# Designing a Minibinder for Phosphoglycolate Phosphatase, One Mutant at a Time

The target is phosphoglycolate phosphatase from *Desulfotignum phosphitoxidans*.

Target sequence: MQVCGKSYQAMIFDFDGVLADSVEVKTDAFRQMFAPYGKEIQEKVVEHHRHHGGMTRKEKLVHYHKQFLGKDLTPARLSELCDTFSSLVVQKVIAAPQIPGAEAFLNRCRAENILCFVDSATPDDELARIVEQRGLSGYFEKILGSDRTKTRNLAWILETCDLLPSQCLFFGDAGSDREAALACDMDFMGLVPDETAPLLQKYPDISWAKDFNQLMAGECHG

Starting binder: SALMEKLIELMKEAESQDEMNDYAIFIFYEYKDENGELEDDGVEDGAYEDFIDYLMEEYEDELREIAENKGLEYEDFIDYLKN

Predicted complex (target, then binder):
Amino acid sequence: MQVCGKSYQAMIFDFDGVLADSVEVKTDAFRQMFAPYGKEIQEKVVEHHRHHGGMTRKEKLVHYHKQFLGKDLTPARLSELCDTFSSLVVQKVIAAPQIPGAEAFLNRCRAENILCFVDSATPDDELARIVEQRGLSGYFEKILGSDRTKTRNLAWILETCDLLPSQCLFFGDAGSDREAALACDMDFMGLVPDETAPLLQKYPDISWAKDFNQLMAGECHG
Amino acid sequence: SALMEKLIELMKEAESQDEMNDYAIFIFYEYKDENGELEDDGVEDGAYEDFIDYLMEEYEDELREIAENKGLEYEDFIDYLKN
């Protein structure tokens, strides 16, 4: 399948901000959870989250407590915080609109026998539930969440499906997505609303598009 | 180091693989903070994996004993810790 003048045999997708318009759902959850610590802490958490969309929720929660609050966590407290986050977001992520053209693009991949995968910072069981309840499970050969790093998920895909890195295109909206693709020698396509996005501030020379409608029209940037 | 020894003891007493992984993350962040390497943006990519590799290099025998006592294959245990 041709994407911006290059042929691929496999497509790997981040979920939030790539397939679903769900990034602000998660931002609002972090805003709500850290509001009791005052506006300065809340704003630092929201700002960090927006620049680190690929970082797992466990890593973020540990980072925010240690660095911003000077607090150590127990496993029980971390589990409670993760459960609170899930309760704030899961139904809203299921109900979120698609990123424009996402399902049309997935249908094209299926019609051309392209292997499709999800590689997400969402916990594996929650991700599987979200993808299933959105009716998207049938598009994907495998759906991989944060039980492993994004890089390890990519390595697993390459090995298990006998794919060369040059046959794969990874779609992401965060720097950690780009770094995972780079670590595995995969091509990367940024999906961000415009050139002011944190991804493009950090990596101004990458290929990117606004949405999948733009990609299918052959209107790529970079 | 004292933090690595603390992590080893926490993992011996942990009740699940999930709990051992949580302790590894907690001690990793404490380690970065003590070394002045923890910033508002967090840590460098791959730093956690390097931390686990260092733990393996210094405490291989202890880690193998932990895995055996909990009925885990060593390589699966390490893969789980690396997430």

Every structure and every verdict on binding below was computed, and nothing has been tested in the lab.

## E19M + E39K

Next to the starting design, the E19M + E39K mutant was predicted to bind the target far worse. In the starting design, E19, on the binder's second helix, rested against the target's P75. E39, in the loop that follows, only grazed H63 and Q67. The mutant's own placement on the target was too uncertain to say what M19 or K39 touched. One plausible factor is charge: K39 puts a positive group where an acid had been, close to a target surface that already carries K44 and K66. The mutations came together, so neither can be singled out. The starting design remained the working design.

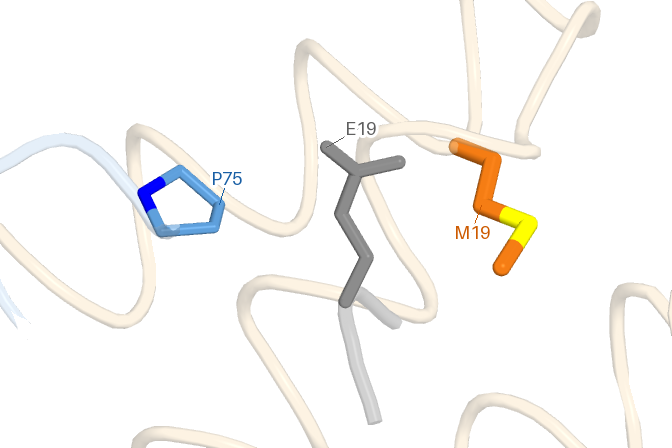
E19M laid onto the earlier design's pose, with the old side chain gray, the new one orange and target residue P75 blue. Only one of the repeated predictions is pictured each time, with dashes for its possible hydrogen bonds; the text follows the consensus of the predictions, so the two can differ.

## F26N + E30Y

With F26N + E30Y, the binder appeared in the predictions to bind the target far less tightly. F26 sat in the middle of the second helix and reached a largely greasy patch of the target: V62, L73, T74, P75 and L78. E30, one turn further along, made only slight contact with K66. No trustworthy pose emerged for the mutant. The likeliest reason is that asparagine, smaller and polar, is a poor replacement for a large nonpolar ring on such a surface, though E30Y may have contributed. Neither mutation was kept.

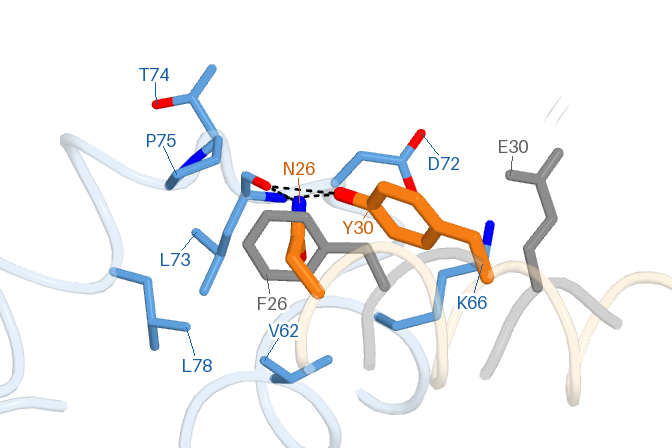
F26N and E30Y, shown with target residues V62, K66, D72, L73, T74, P75 and L78.

## D40A + D79E

For the binder carrying D40A + D79E, association with the target was predicted to be strongly disfavored relative to the working design. D40, in the loop after the second helix, was a busy residue. It formed a salt bridge with the target's K44, hydrogen-bonded to Q67, lay against F68, and made a hydrogen bond to H63 through its own backbone. D79, on the fourth helix, paired with R152. The mutant could not be placed reliably. Alanine has no charge to offer K44, which probably hurt. Glutamate keeps the negative charge at position 79, so charge alone gives no reason to blame D79E. The working design was unchanged.

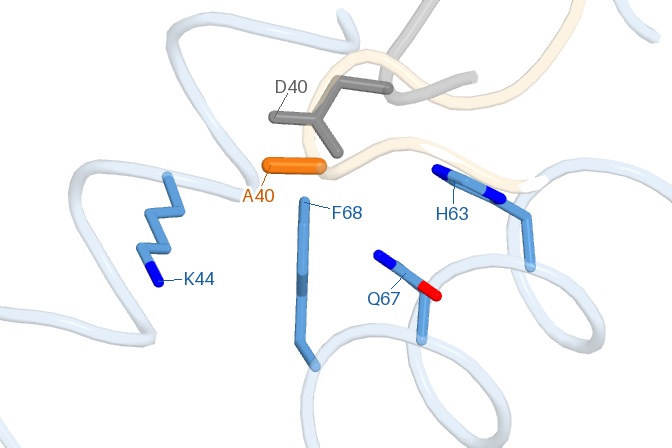
D40A, shown with target residues K44, H63, Q67 and F68.

## Y29D + L38S

Next to the working design, the Y29D + L38S mutant was predicted to bind far worse. Y29, on the second helix, lay over the target's V62 and H63, while L38, in the following loop, covered part of Q67. Both mutations replace a sizeable side chain with a smaller, more polar one, and aspartate adds a charge beside nonpolar V62. That loss of nonpolar surface may explain the result, but with the mutant's position unresolved, the two effects cannot be separated. Y29 and L38 stayed.

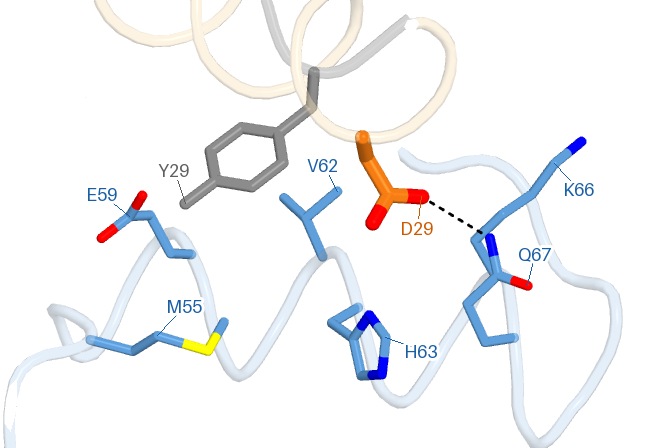
Y29D, shown with target residues M55, E59, V62, H63, K66 and Q67.

## D22R + E39L

With D22R + E39L, the binder appeared in the predictions to bind the target far less tightly. D22, on the second helix, held a salt bridge with the target's K58 and also touched P75 and L78. E39 was again the loop residue with only light contact to H63 and Q67. The mutant had no dependable pose. Arginine would set positive charge against positive K58, a probable cause of the drop, although E39L was present too. The working design carried on without either mutation.

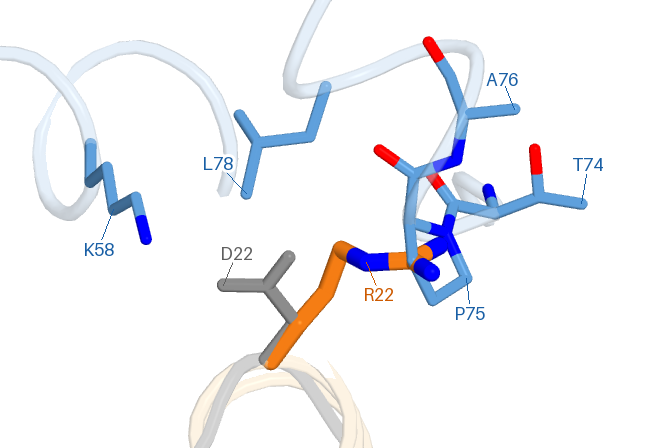
D22R laid onto the earlier design's pose, with target residues K58, T74, P75, A76 and L78.

## Y29M + N83I

For the binder carrying Y29M + N83I, association with the target was predicted to be strongly disfavored relative to the working design. Y29 covered V62 and H63. At the binder's far end, the side chain of N83 hydrogen-bonded to the backbone of the target's S146, and its backbone bonded to that of T149. How the mutant would sit was left unsettled. Methionine is nonpolar but has no aromatic ring, and isoleucine's side chain cannot hydrogen-bond, so either change could have cost binding. Both were dropped.

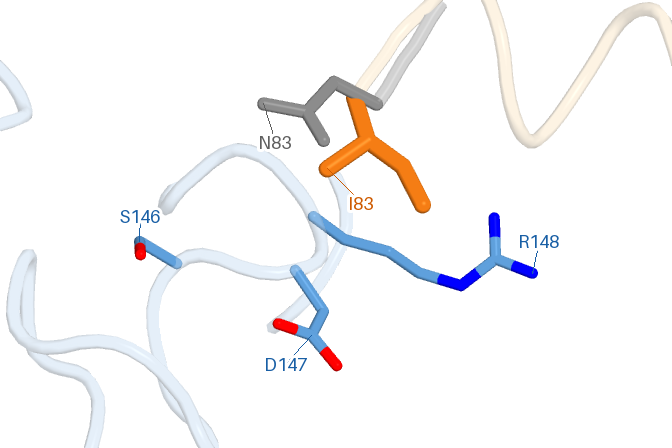
N83I laid onto the earlier design's pose, with target residues S146, D147 and R148.

## E19M + N83E

Next to the working design, the E19M + N83E mutant was predicted to bind worse. This time the pose was clear enough to read. M19 still rested on P75, much as E19 had. E83 lay against the target's D147 and R148, but the hydrogen bonds N83 had made to S146 and T149 were gone. Losing those bonds, and placing an acid beside acidic D147, probably outweighed any benefit from being near R148. E19M cannot be cleared entirely, since it was not tried alone. N83 and E19 were retained.

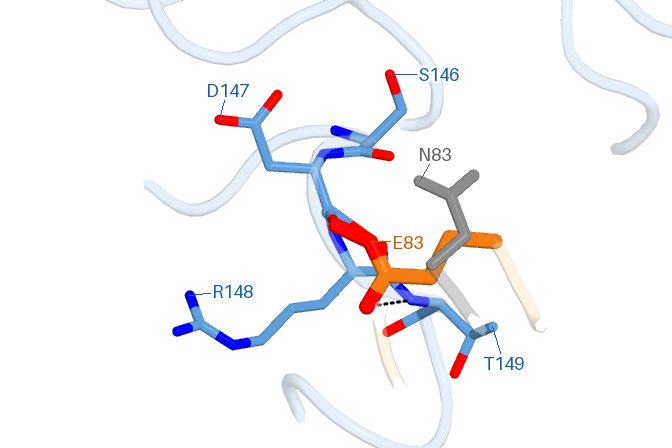
N83E, shown with target residues S146, D147, R148 and T149.

## I25T + E39R

With I25T + E39R, the binder appeared in the predictions to bind the target far less tightly. I25, on the second helix, pressed against the target's V62, and E39 skimmed H63 and Q67. The prediction did not settle on a firm position for the mutant. Threonine is smaller and more polar than isoleucine, a likely handicap against V62. E39R also reversed a charge near the target's lysines, so the blame may be shared. The working design still stood.

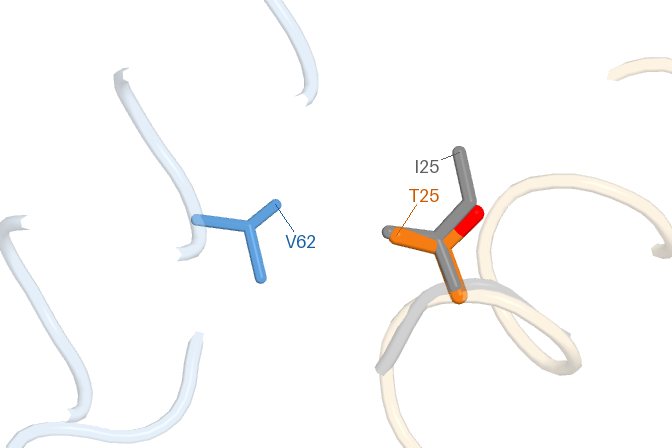
I25T laid onto the earlier design's pose, with target residue V62.

## D22Q + F26Y

For the binder carrying D22Q + F26Y, association with the target was predicted to be strongly disfavored relative to the working design. D22 was the partner of K58, and F26 covered the patch formed by V62, L73, T74, P75 and L78. The mutant's pose could not be trusted. Glutamine is polar but uncharged, so it cannot form the salt bridge with K58. Tyrosine adds a polar hydroxyl to a ring that had faced mostly nonpolar neighbors. Either could account for the fall, and neither was carried forward.

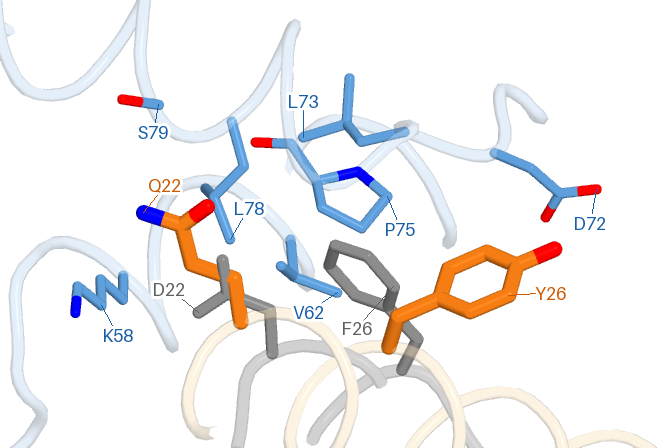
F26Y and D22Q, shown with target residues K58, V62, D72, L73, P75, L78 and S79.

## Y48K + Y80F

Next to the working design, the Y48K + Y80F mutant was predicted to bind the target better. Y48, on the third helix, and Y80, on the fourth, had made no lasting contact with the target. K48 formed a salt bridge with the target's E59, while F80 came only lightly near D147. Elsewhere, I25 now also touched E59, L38 reached K66, and the binder's D45 no longer sat near the like-charged E179. The new salt bridge is the most likely source of the gain, though Y80F was not tested apart from it. Both mutations were carried forward into a new working design.

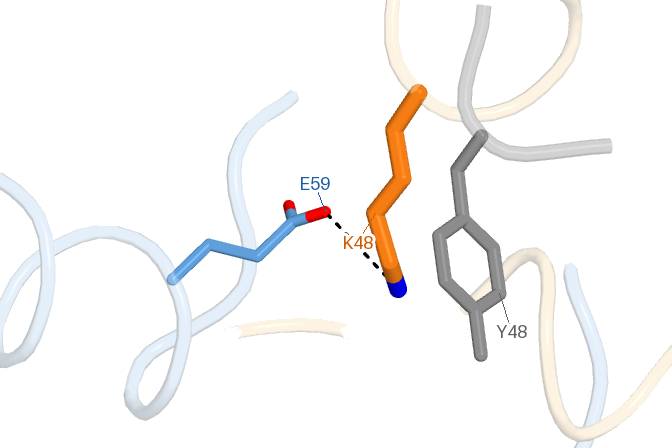
Y48K, shown with target residue E59.

## Y23W + F26I

With Y23W + F26I, the binder appeared in the predictions to bind the target more tightly. On the second helix, W23 kept the contact with P75 that Y23 had made. I26 held on to L73, T74 and P75 but gave up V62 and L78. The loop residue D41 gained a backbone hydrogen bond to H48, while N83 lost its bond to the backbone of S146, and E30 came close to like-charged D72. With contacts both won and lost, they do not clearly explain the improvement. Isoleucine at least stays nonpolar on a largely nonpolar patch. Both mutations joined Y48K and Y80F in the working design.

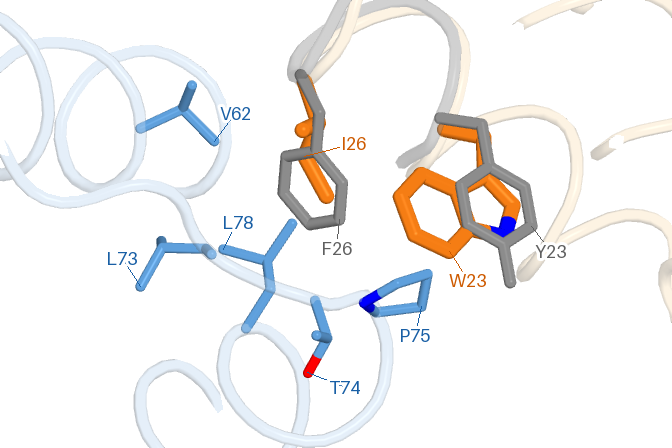
F26I and Y23W, shown with target residues V62, L73, T74, P75 and L78.

## D45H + D79Y

For the binder carrying D45H + D79Y, association with the target was predicted to be disfavored relative to the working design. Position 45, in a loop, had no steady contact before or after. D79 had paired with R152. Y79 lay against that arginine and hydrogen-bonded to it through its backbone, but could not replace the salt bridge, which may be why binding suffered. Contacts also slipped elsewhere: L38 left K66, and D40 lost its hydrogen bond to Q67. Both aspartates stayed.

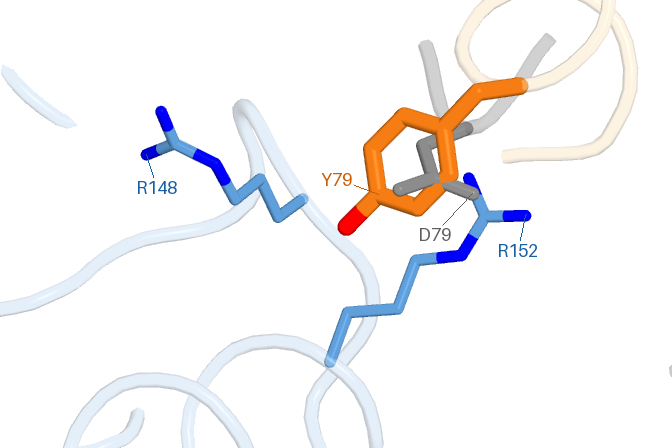
D79Y, shown with target residues R148 and R152.

## D41A + K82E

Next to the working design, the D41A + K82E mutant was predicted to bind worse. D41 had lain against the target's H52 and made backbone hydrogen bonds to H48 and H52. A41 had no steady contact. K82, on the fourth helix, had sat near like-charged R152, and E82 formed a salt bridge with it, as did the binder's E49. Yet D40 lost its salt bridge with K44 and its backbone bond to H63. The gains at R152 apparently did not make up for the weakened loop. The working design was left alone.

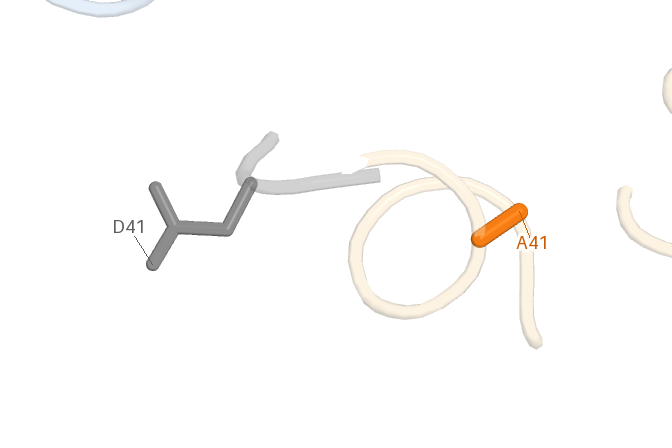
D41A, with the old binder laid onto the new pose and no target residue close enough to be drawn.

## S1G + E49R

With S1G + E49R, the binder appeared in the predictions to bind the target just as tightly. S1, at the start of the chain, touched nothing steadily, and neither did G1. E49, on the third helix, had brushed R152, and R49 made no steady contact. With so little at stake at either position, an even result is unsurprising. Neither mutation was adopted.

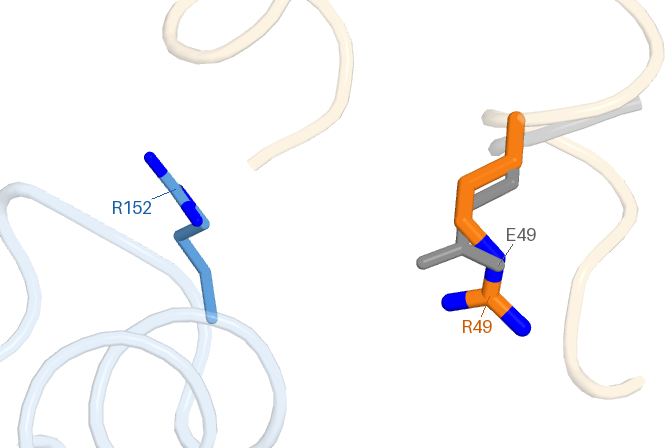
E49R, shown with target residue R152.

## N21Q + K32A

For the binder carrying N21Q + K32A, association with the target was predicted to be on par with the working design. Both positions lie on the second helix, and neither had held a steady contact. Q21 gained a hydrogen bond to K58, while A32 still touched nothing. N83 regained its bond to the backbone of S146, but D41 lost its bond to H48 and its contact with H52. These gains and losses may simply have balanced. The working design did not change.

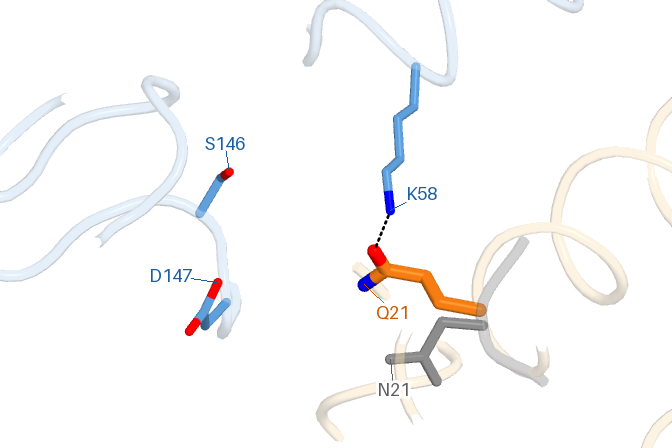
N21Q, shown with target residues K58, S146 and D147.

## The final design

The best design overall is the one carrying Y48K, Y80F, Y23W and F26I, predicted to bind far better than the starting binder.

Final binder: SALMEKLIELMKEAESQDEMNDWAIIIFYEYKDENGELEDDGVEDGAKEDFIDYLMEEYEDELREIAENKGLEYEDFIDFLKN

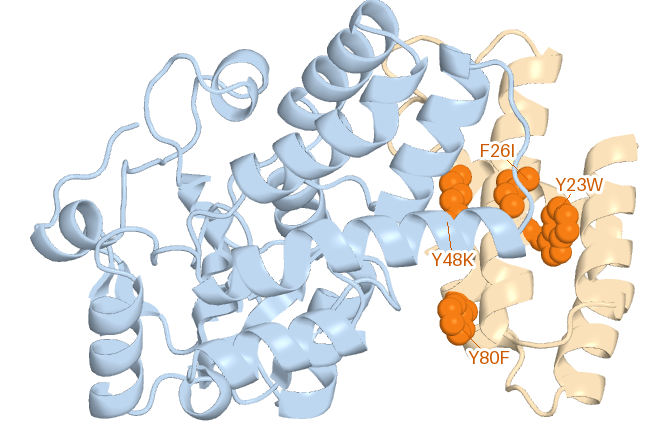
The whole final complex, with the target pale blue, the binder pale orange and the side chains that differ from the start as orange spheres.

## What this target wants from a binder

The predictions favor a second helix that is nonpolar where it meets the target's V62, L73, T74 and P75. Position 26 suits isoleucine or phenylalanine, while the mutants with asparagine or tyrosine there fared badly. I25 and Y29 look worth keeping, and tryptophan at 23 is compatible with P75.

Around that core, charge should complement the target. An acid at 22 faces K58, one at 40 faces K44, and one at 79 faces R152, while a lysine at 48 can answer E59. The predictions advise against removing or reversing the charge at 22. An extra acid facing R152 did not rescue a mutant whose loop contacts had weakened.

The loop at D40 and D41 and the chain end at N83 are best left intact, since every mutant altered there was predicted to be weaker. Changes at E39 also always accompanied poor results, but its contacts were slight and its partners were often important residues, so its own role remains open. Positions 1, 21, 32 and 49 appear tolerant. Because mutations were always tested in pairs, these are leanings for each position, not proofs.